# Side-chain changes in a nanobody against a bacterial Rieske subunit

The site on the Rieske iron-sulfur subunit of bacterial cytochrome bc1 posed a problem of mixed chemistry: hydrophobic side chains lay among arginines and acidic residues, so a binder had to cover nonpolar surface while accommodating both kinds of charge. All structures and binding outcomes described here were predicted, and none was measured.

Target sequence: MDTFLDEIRVFIQRKGNGYRAMSAVCTHLGCTVNPDEKAGEGFRCPCHGSVFDEDGRVLEGPAPAPLPCYAVSLARDGRLVVDRDRTVTADRYLMLDTASTDAEGEPA

Starting nanobody: QVQLQESGGGLVQAGGSLRLSCAASGSISSLDRMGWYRQAPGKQRELVAVILLGVTFYADSVKGRFTISRDNAKNTVYLQMDSLRPEDTAVYYCNALKYYVFAYEYWGQGTQVTVSS

Here is the predicted structure of the unmutated complex.
Amino acid sequence: MDTFLDEIRVFIQRKGNGYRAMSAVCTHLGCTVNPDEKAGEGFRCPCHGSVFDEDGRVLEGPAPAPLPCYAVSLARDGRLVVDRDRTVTADRYLMLDTASTDAEGEPA
Amino acid sequence: QVQLQESGGGLVQAGGSLRLSCAASGSISSLDRMGWYRQAPGKQRELVAVILLGVTFYADSVKGRFTISRDNAKNTVYLQMDSLRPEDTAVYYCNALKYYVFAYEYWGQGTQVTVSS
């Protein structure tokens, strides 16, 4: 299973009709963090044991800072595009309007 | 492990209609973007139509003739193809993206659509 986002170490998170991109790079020493089922929807760094919540906030050190989030946009072919040069706050989601009439009126 | 199974292809006269289906199966709760690409002999694979959370995207060559829709409960995407033309002849491939932690992309085996004049 190949994923282009794995190569740039970015997580994509969906909440409702919104998408967010979050760095998978631990803020301690740059190891790749992984989803941690014990931390719910959070993440754990395998190198030194840092734990992050689902918003990237540090729950347990040694990581000194939250995982940054990146701007997300929608390409003309419906793919998500992540701009790793533009950080945004964790509450910034790309929101898709699924109630649009050009979406064939499919309510949910 | 996700598998995509296309159905509904075949031979049809110009001006006719076909409906393609693509059902997703395997150990997956949902897919985000689903849709269709096509490849005619000697040509590159091209986007036909995709749907992401109810937002639809169409190639210009099929707008107004093709309609994509999706049944989220069945993880199935449909392509209604009306007013078919010989240039629509191609192998049609189901495509899906899942955005869970990373992006994962899946392809079907393809279904032949042949439009005779």
């Amino acid at each position: 299973m190949d994923t282009f986002l794995d190569e740039i170490r970015v997580f994509i998170q969906r909440k409702g009709n919104g998408y967010r991109a979050m760095s998978a790079v631990c803020t301690h020493l740059g190891c790749t963090v992984n989803p941690d089922e014990k931390a719910g929807e959070g993440f754990r760094c395998p190198c030194h044991g840092s734990v992050f919540d689902e918003d990237g906030r540090v729950l347990e050190g040694p990581a000194p800072a939250p995982l940054p989030c990146y701007a997300v946009s929608l390409a003309r072919d419906g793919r998500l595009v992540v701009d790793r040069d533009r950080t945004v706050t964790a509450d910034r989601y790309l929101m898709l309007d699924t109630a649009s009439t050009d979406a064939e009126g499919e309510p949910a | 492990q996700v598998q995509l199974q296309e159905s509904g292809g075949g031979l049809v006269q110009a001006g006719g209609s076909l409906r393609l289906s693509c059902a997703a199966s395997g150990s997956i709760s949902s897919l985000d973007r689903m849709g269709w690409y096509r490849q005619a002999p000697g040509k590159q694979r091209e986007l036909v139509a995709v749907i992401l959370l109810g937002v639809t995207f169409y190639a210009d060559s099929v707008k107004g003739r093709f309609t994509i829709s999706r049944d989220n409960a069945k993880n199935t995407v449909y392509l209604q193809m009306d007013s078919l033309r010989p240039e629509d002849t191609a192998v049609y491939y189901c495509n899906a993206l899942k955005y869970y932690v990373f992006a994962y992309e899946y392809w079907g085996q393809g279904t032949q659509v042949t439009v005779s004049s």

Numbering was sequential along each chain, without an antibody numbering scheme. Changes were made to the binder, and each design was compared with the best so far, the baseline.

At the start, CDR1 residues D32 and R33 met target R14 and D77, respectively, while CDR2 packed around target Y19, L96 and G78. CDR3 lay along target F11, I12 and L80, and its E105 paired with target R79.

## Y104K

Y104K was predicted to stabilize binding and entered the baseline. This CDR3 tyrosine had packed on target M1 and T3, whereas lysine made no steady contact. Binder F102 gained target R9 and A24, but V101 lost its backbone hydrogen bond to target I12, and other packing lapsed. These contacts did not explain the improvement.

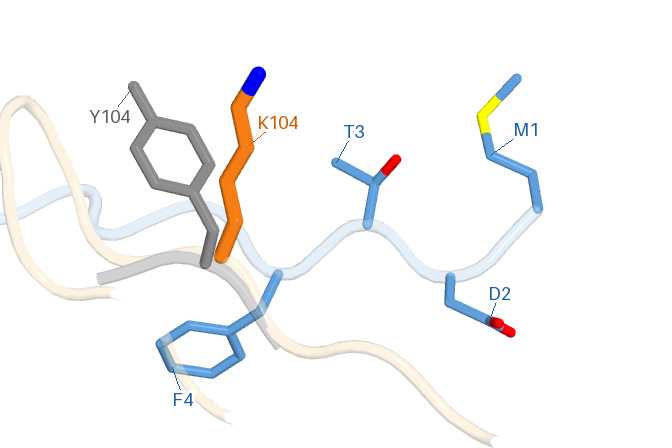
Y104K near target M1 and T3, with the old side chain gray, the new one orange and target residues blue. Here and below, any dashes link polar atoms that lie close in one sampled model; the text counts only contacts that most of the models share.

## G54T, L97I and V101F

The modelled outcome was essentially no change, and the baseline stood. In CDR3, V101 had packed on target F11 and P35; phenylalanine also reached V33, N34 and F43 and restored the backbone bond to I12. Binder T54 and I97 firmed up marginal contacts with target T98 and R79, respectively, without net benefit.

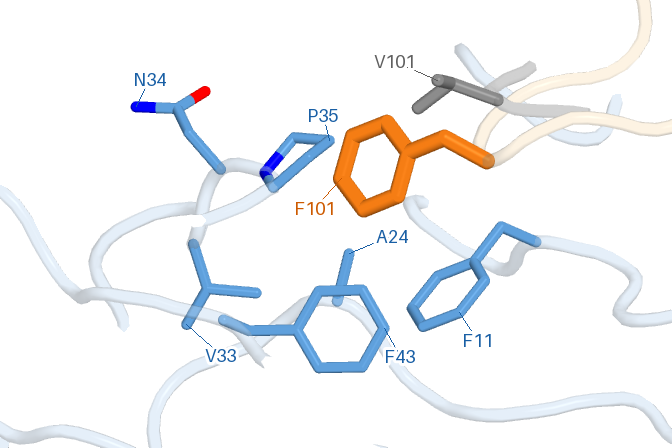
V101F with target F11, V33, N34, P35 and F43.

## G54T

Predicted binding after G54T alone was about the same, and the change was not kept. Like glycine, threonine only grazed the target near T98, suggesting that this CDR2 position was peripheral.

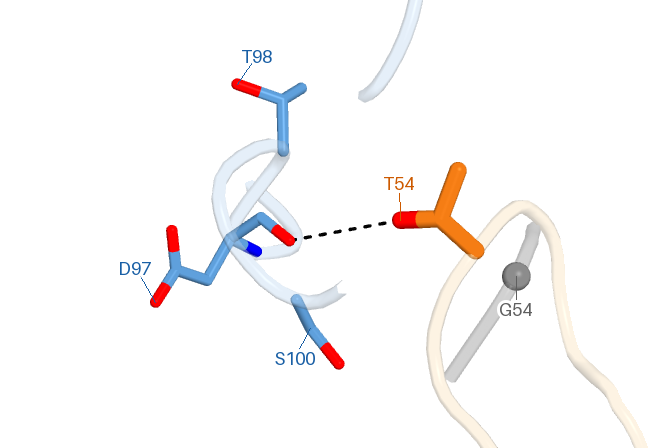
G54T with target D97, T98 and S100.

## Y99W

Y99W hurt predicted binding and was discarded. This CDR3 tyrosine had packed on target I12 and L80 and hydrogen-bonded to the L80 backbone. Tryptophan added packing on target Y19 and R79 but lost that bond, which the larger ring apparently could not offset.

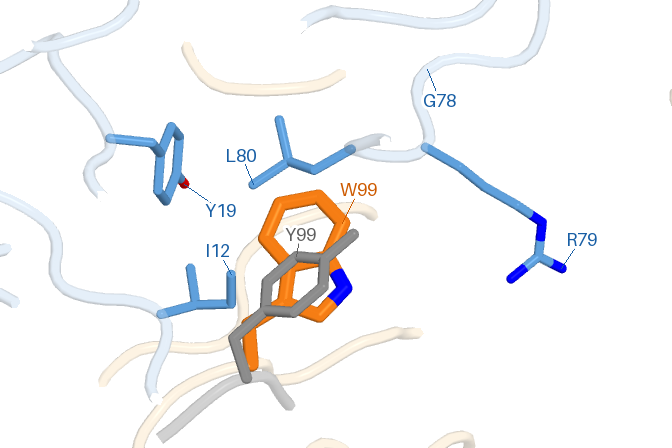
Y99W with target I12, Y19, R79 and L80.

## Y99F

Y99F presumably made the binder inferior to the baseline, which was retained. Phenylalanine kept the packing on target I12 and L80 and added Y19, but could not bond to the L80 backbone. Because only the hydroxyl was removed, that bond was the likely cause of the predicted loss.

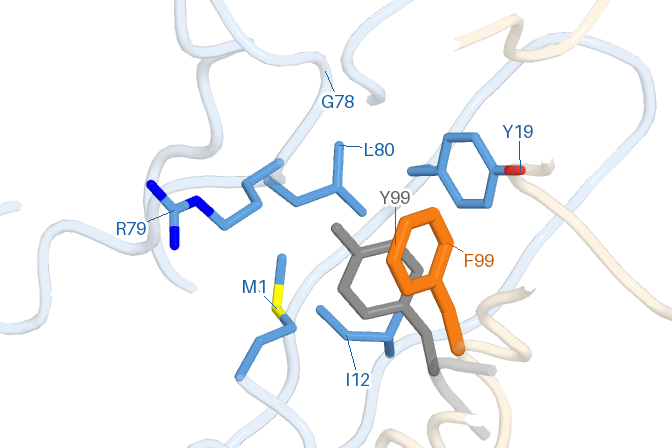
Y99F with target I12, Y19 and L80.

## L52D, Y99L and F102L

This set was predicted to be strongly destabilizing and was dropped. No reliable pose emerged. The changes put a charge where binder L52 had covered target Y19 and L96, and removed the rings facing target L80 and F11; their effects could not be separated.

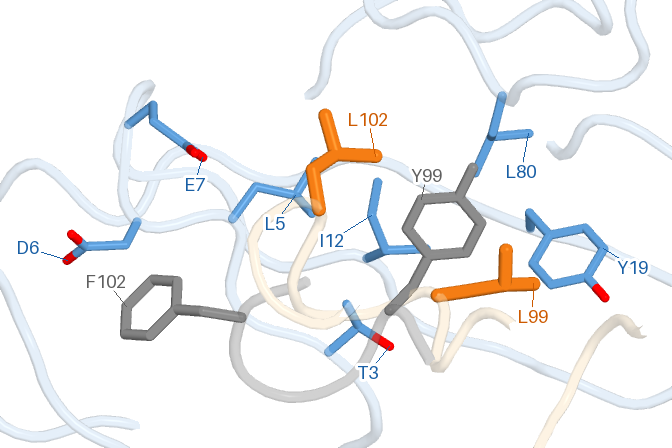
Y99L and F102L with target L5, D6, I12, Y19 and L80.

## D32E, G54F and Y100F

The computed outcome was a loss, so the baseline stayed. Binder E32 kept the aspartate's hydrogen bond to target Y19 and added a salt bridge to R14, while F54 spread over target N17 and L96 to T98. However, binder position 100 lost target Q13, and F102 lost V10, F11 and A24. Weaker CDR3 packing may have outweighed the gains.

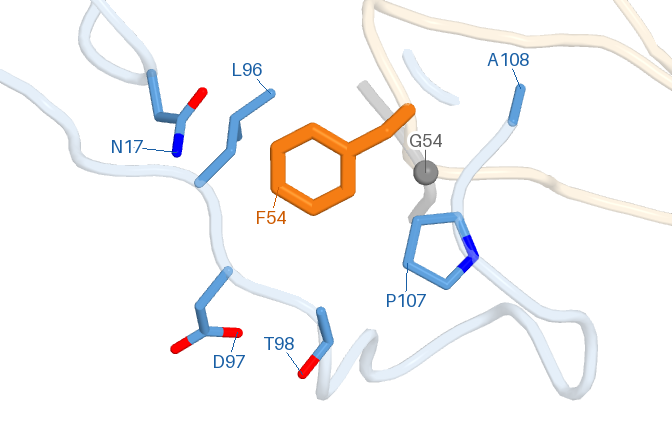
G54F with target N17, L96, D97 and T98.

## L31F, V101F and K104Y

Predicted binding after these changes improved greatly, and the design became the baseline, with tyrosine restored at 104. Binder F101 added target F43 to valine's F11 and P35 contacts and regained the backbone bond to I12. The pose shifted: framework Y37 hydrogen-bonded to target R79 and Y99 packed on target Y19, while F102 lost some packing.

Binder positions 31 and 104 made no steady contact before or after. The fit of F101 among nonpolar side chains was a plausible contributor, but V101F had appeared earlier in a neutral set, and no change could be credited alone.

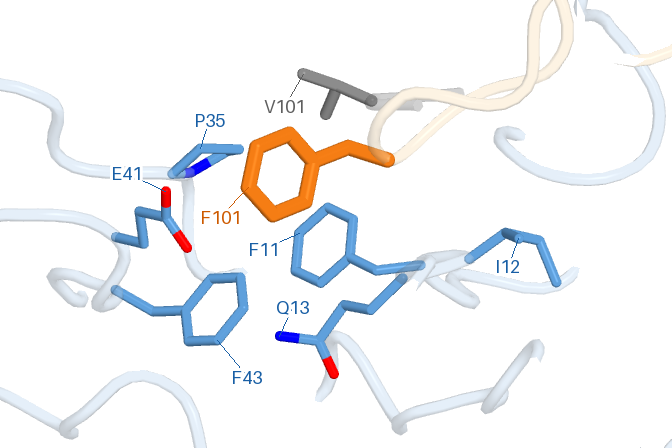
V101F with target F11, I12, P35 and F43.

## L97G

L97G severely hurt predicted binding and was rejected. No dependable pose remained, although the leucine had only brushed target R79. Direct contacts did not explain this; glycine may have loosened the base of CDR3.

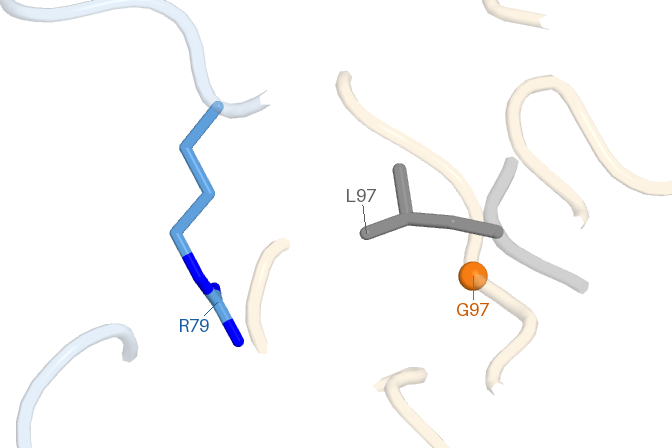
L97G beside target R79.

## L53F, T56R and F57V

These CDR2 changes presumably left the binder far inferior to the baseline and were dropped. The complex could not be modelled with confidence. Binder L53 had fitted among target R14, N17, Y19 and L96, F57 had covered D77 and G78, and T56 had skimmed T101. Crowding at 53 was one possible cause.

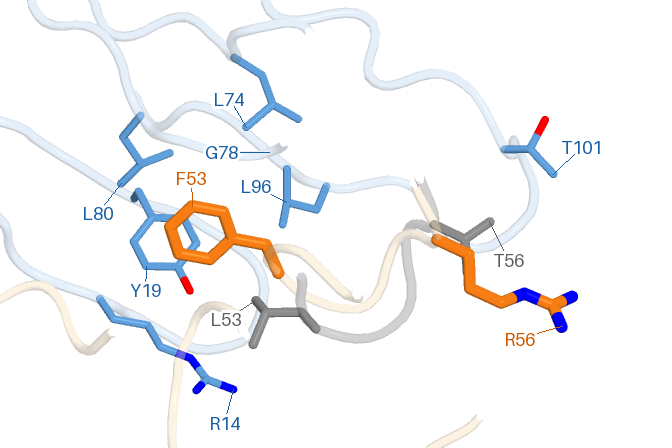
L53F and T56R laid onto the earlier design's pose, with target R14, Y19, L96 and T101.

## F101Y

F101Y was predicted to be neutral and was not adopted. Tyrosine kept the contacts with target F11, P35 and F43 and the I12 backbone bond, and added Q13. The shared ring apparently sufficed.

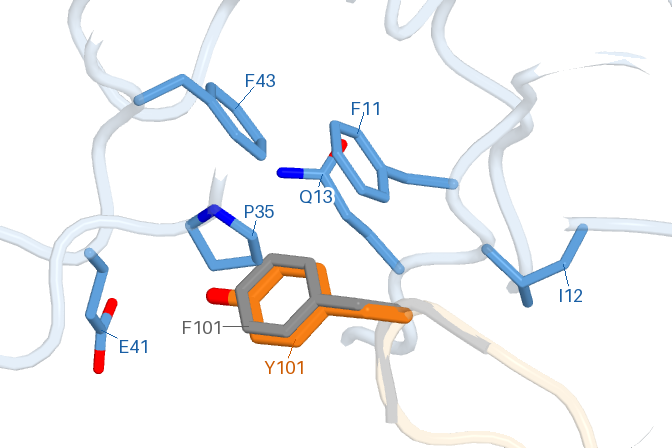
F101Y with target F11, I12, Q13, P35 and F43.

## A103K

The modelled outcome of A103K was a large loss, and alanine stayed. This CDR3 residue had packed on target D2. Lysine formed a salt bridge with D2 and packed on F4, but came close to target R79, while binder L52 lost target Y19. Repulsion from the arginine may have outweighed the new ion pair.

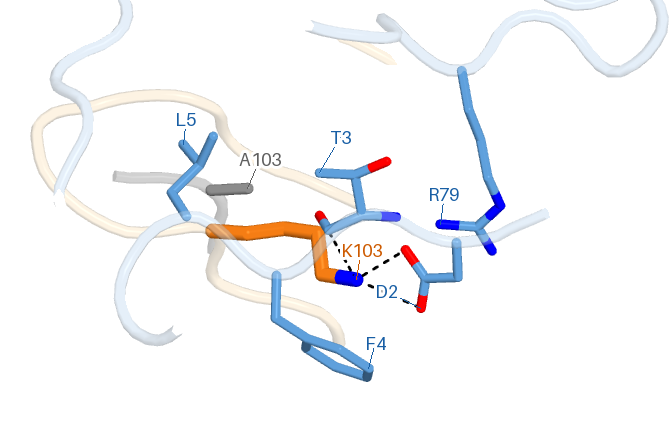
A103K with target D2, F4 and R79.

## L53R, G54D and Y99D

Predicted binding after these changes fell sharply, and none was kept. No credible pose was found. Charges replaced binder L53, which had lain against target R14 and Y19, the peripheral G54, and Y99, which had covered target I12 and L80. Like-charge repulsion and lost nonpolar packing were both plausible.

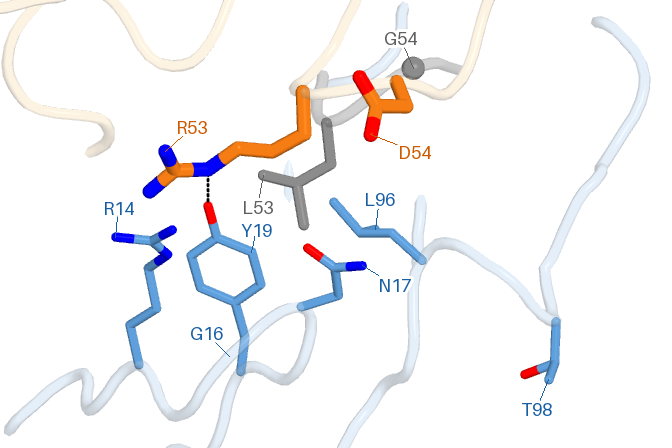
L53R and G54D with target R14, N17, Y19, L96 and T98.

## Y99D

Y99D alone badly hurt predicted binding and was discarded. Aspartate kept none of tyrosine's contacts with target I12, Y19 and L80. The pose shifted, binder Y100 took over that patch, and R33 lost its bond to the target D77 backbone. A short, charged side chain appeared unsuited to this hydrophobic spot.

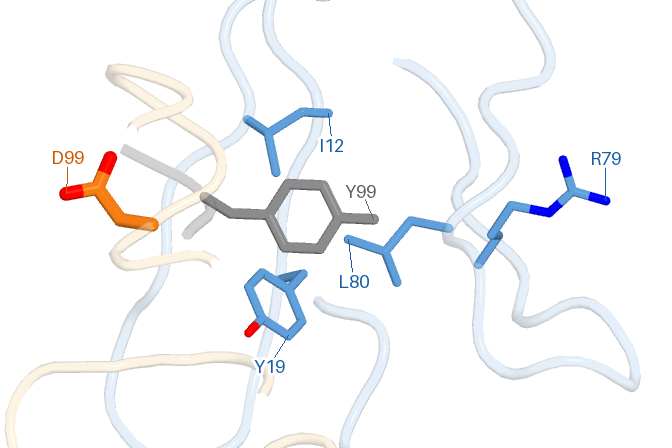
Y99D with target I12, Y19 and L80.

## F57W, F102H and A103K

This set presumably made the binder much weaker than the baseline, which stood. Binder W57 left target D77 and G78 and only grazed R76, H102 kept D6 but lost F11, and K103 again approached R79. The backbone bond to target I12 also disappeared. A103K had been damaging alone, so the other changes could not be judged.

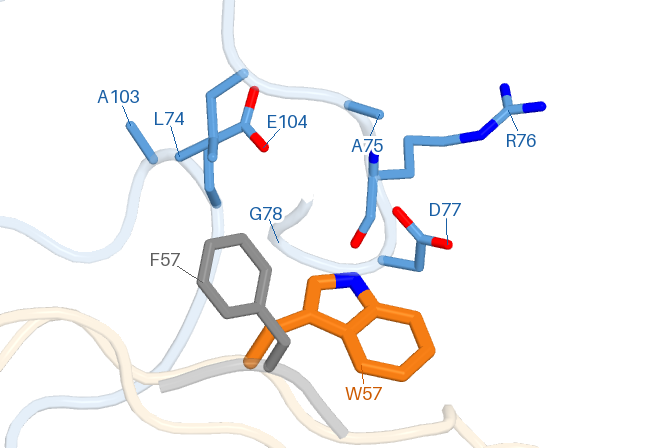
F57W with target R76, D77 and G78.

## Y99W on the later baseline

Here Y99W was predicted to be strongly destabilizing and was again rejected. Tryptophan preserved the packing on target I12, Y19 and L80 but lacked the L80 backbone bond, and binder Y37 lost its bond to target R79. This supported a role for the tyrosine hydroxyl.

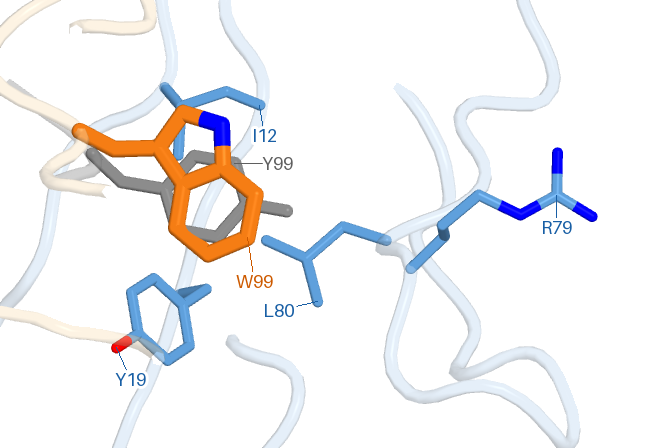
Y99W with target I12, Y19, R79 and L80.

## F102Y

The computed outcome of F102Y was no appreciable change, and phenylalanine was retained. Tyrosine exchanged target D6 for P35 while staying on F11, suggesting room for a hydroxyl.

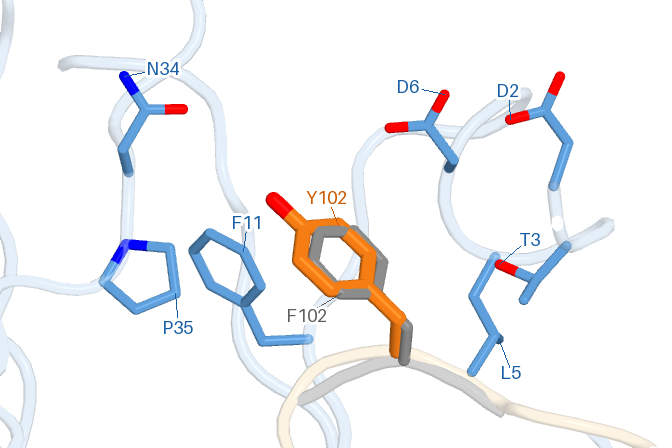
F102Y with target D6, F11 and P35.

## F101K, F102I and A103S

Predicted binding after these CDR3 changes was greatly reduced, and they were dropped. Binder K101 gained a salt bridge to target E41 but lost P35 and F43. I102 traded target F11 for L5, S103 lost D2, and the bond from binder Y37 to target R79 vanished. The ion pair apparently could not replace the combined losses.

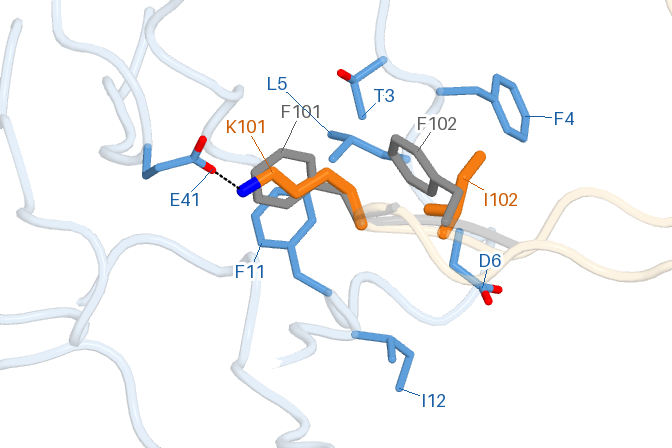
F101K and F102I with target L5, D6, F11 and E41.

## G54D, V55P and F57S

These CDR2 changes were neutral for predicted binding, and the baseline held. Binder D54 and P55 made no steady contact, giving up target T98 and A103. S57 replaced packing on target D77 and G78 with a hydrogen bond to the R76 backbone. Binder R33 and L52 moved onto G78, perhaps compensating, although L52 and L53 lost target Y19.

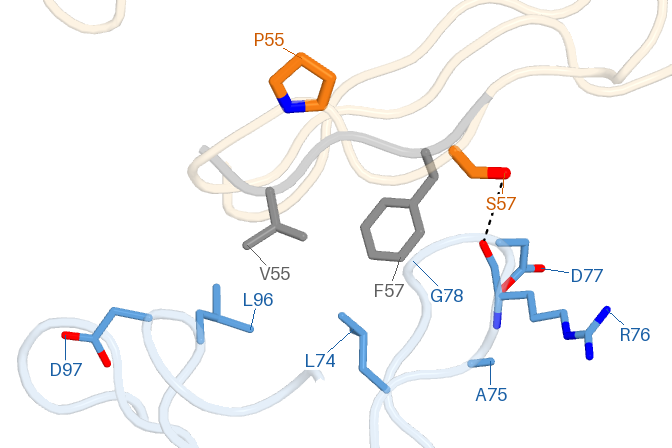
F57S and V55P with target R76, D77, G78 and L96.

## The best design

The best design came from L31F, V101F and K104Y. Since the last of these reversed Y104K, it differed from the start only by L31F and V101F. Its predicted binding was far better than the start's, and its interface was modelled with confidence.

Final nanobody: QVQLQESGGGLVQAGGSLRLSCAASGSISSFDRMGWYRQAPGKQRELVAVILLGVTFYADSVKGRFTISRDNAKNTVYLQMDSLRPEDTAVYYCNALKYYFFAYEYWGQGTQVTVSS

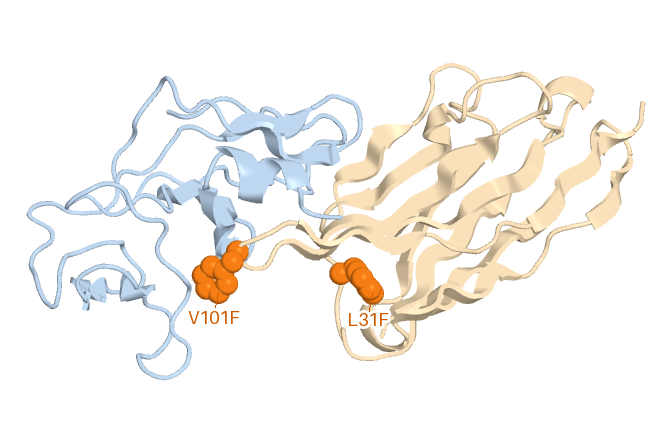
The final complex, with the target pale blue, the binder pale orange and side chains differing from the start as orange spheres.

## What the predictions favored

The predictions favored a CDR3 that combined aromatic packing with hydrogen bonds to the target backbone. Binder position 99 needed tyrosine, covering target I12, Y19 and L80 and bonding to L80; phenylalanine, tryptophan and aspartate all fared worse. Phenylalanine or tyrosine suited 101, against target F11, P35 and F43, and 102, against F11. Leucine at 97 and alanine at 103 were best preserved.

Around this core, the best design kept binder L52 and L53 on target Y19 and L96, D32 paired with target R14, R33 bonded to the D77 backbone, and Y37 and E105 on R79, although none was varied alone. Binder positions 54, 55 and 57 tolerated some substitution. The predictions argued against glycine at 97, lysine at 103 near target R79, and trading the CDR3 aromatic rings for charged side chains, even when a salt bridge resulted.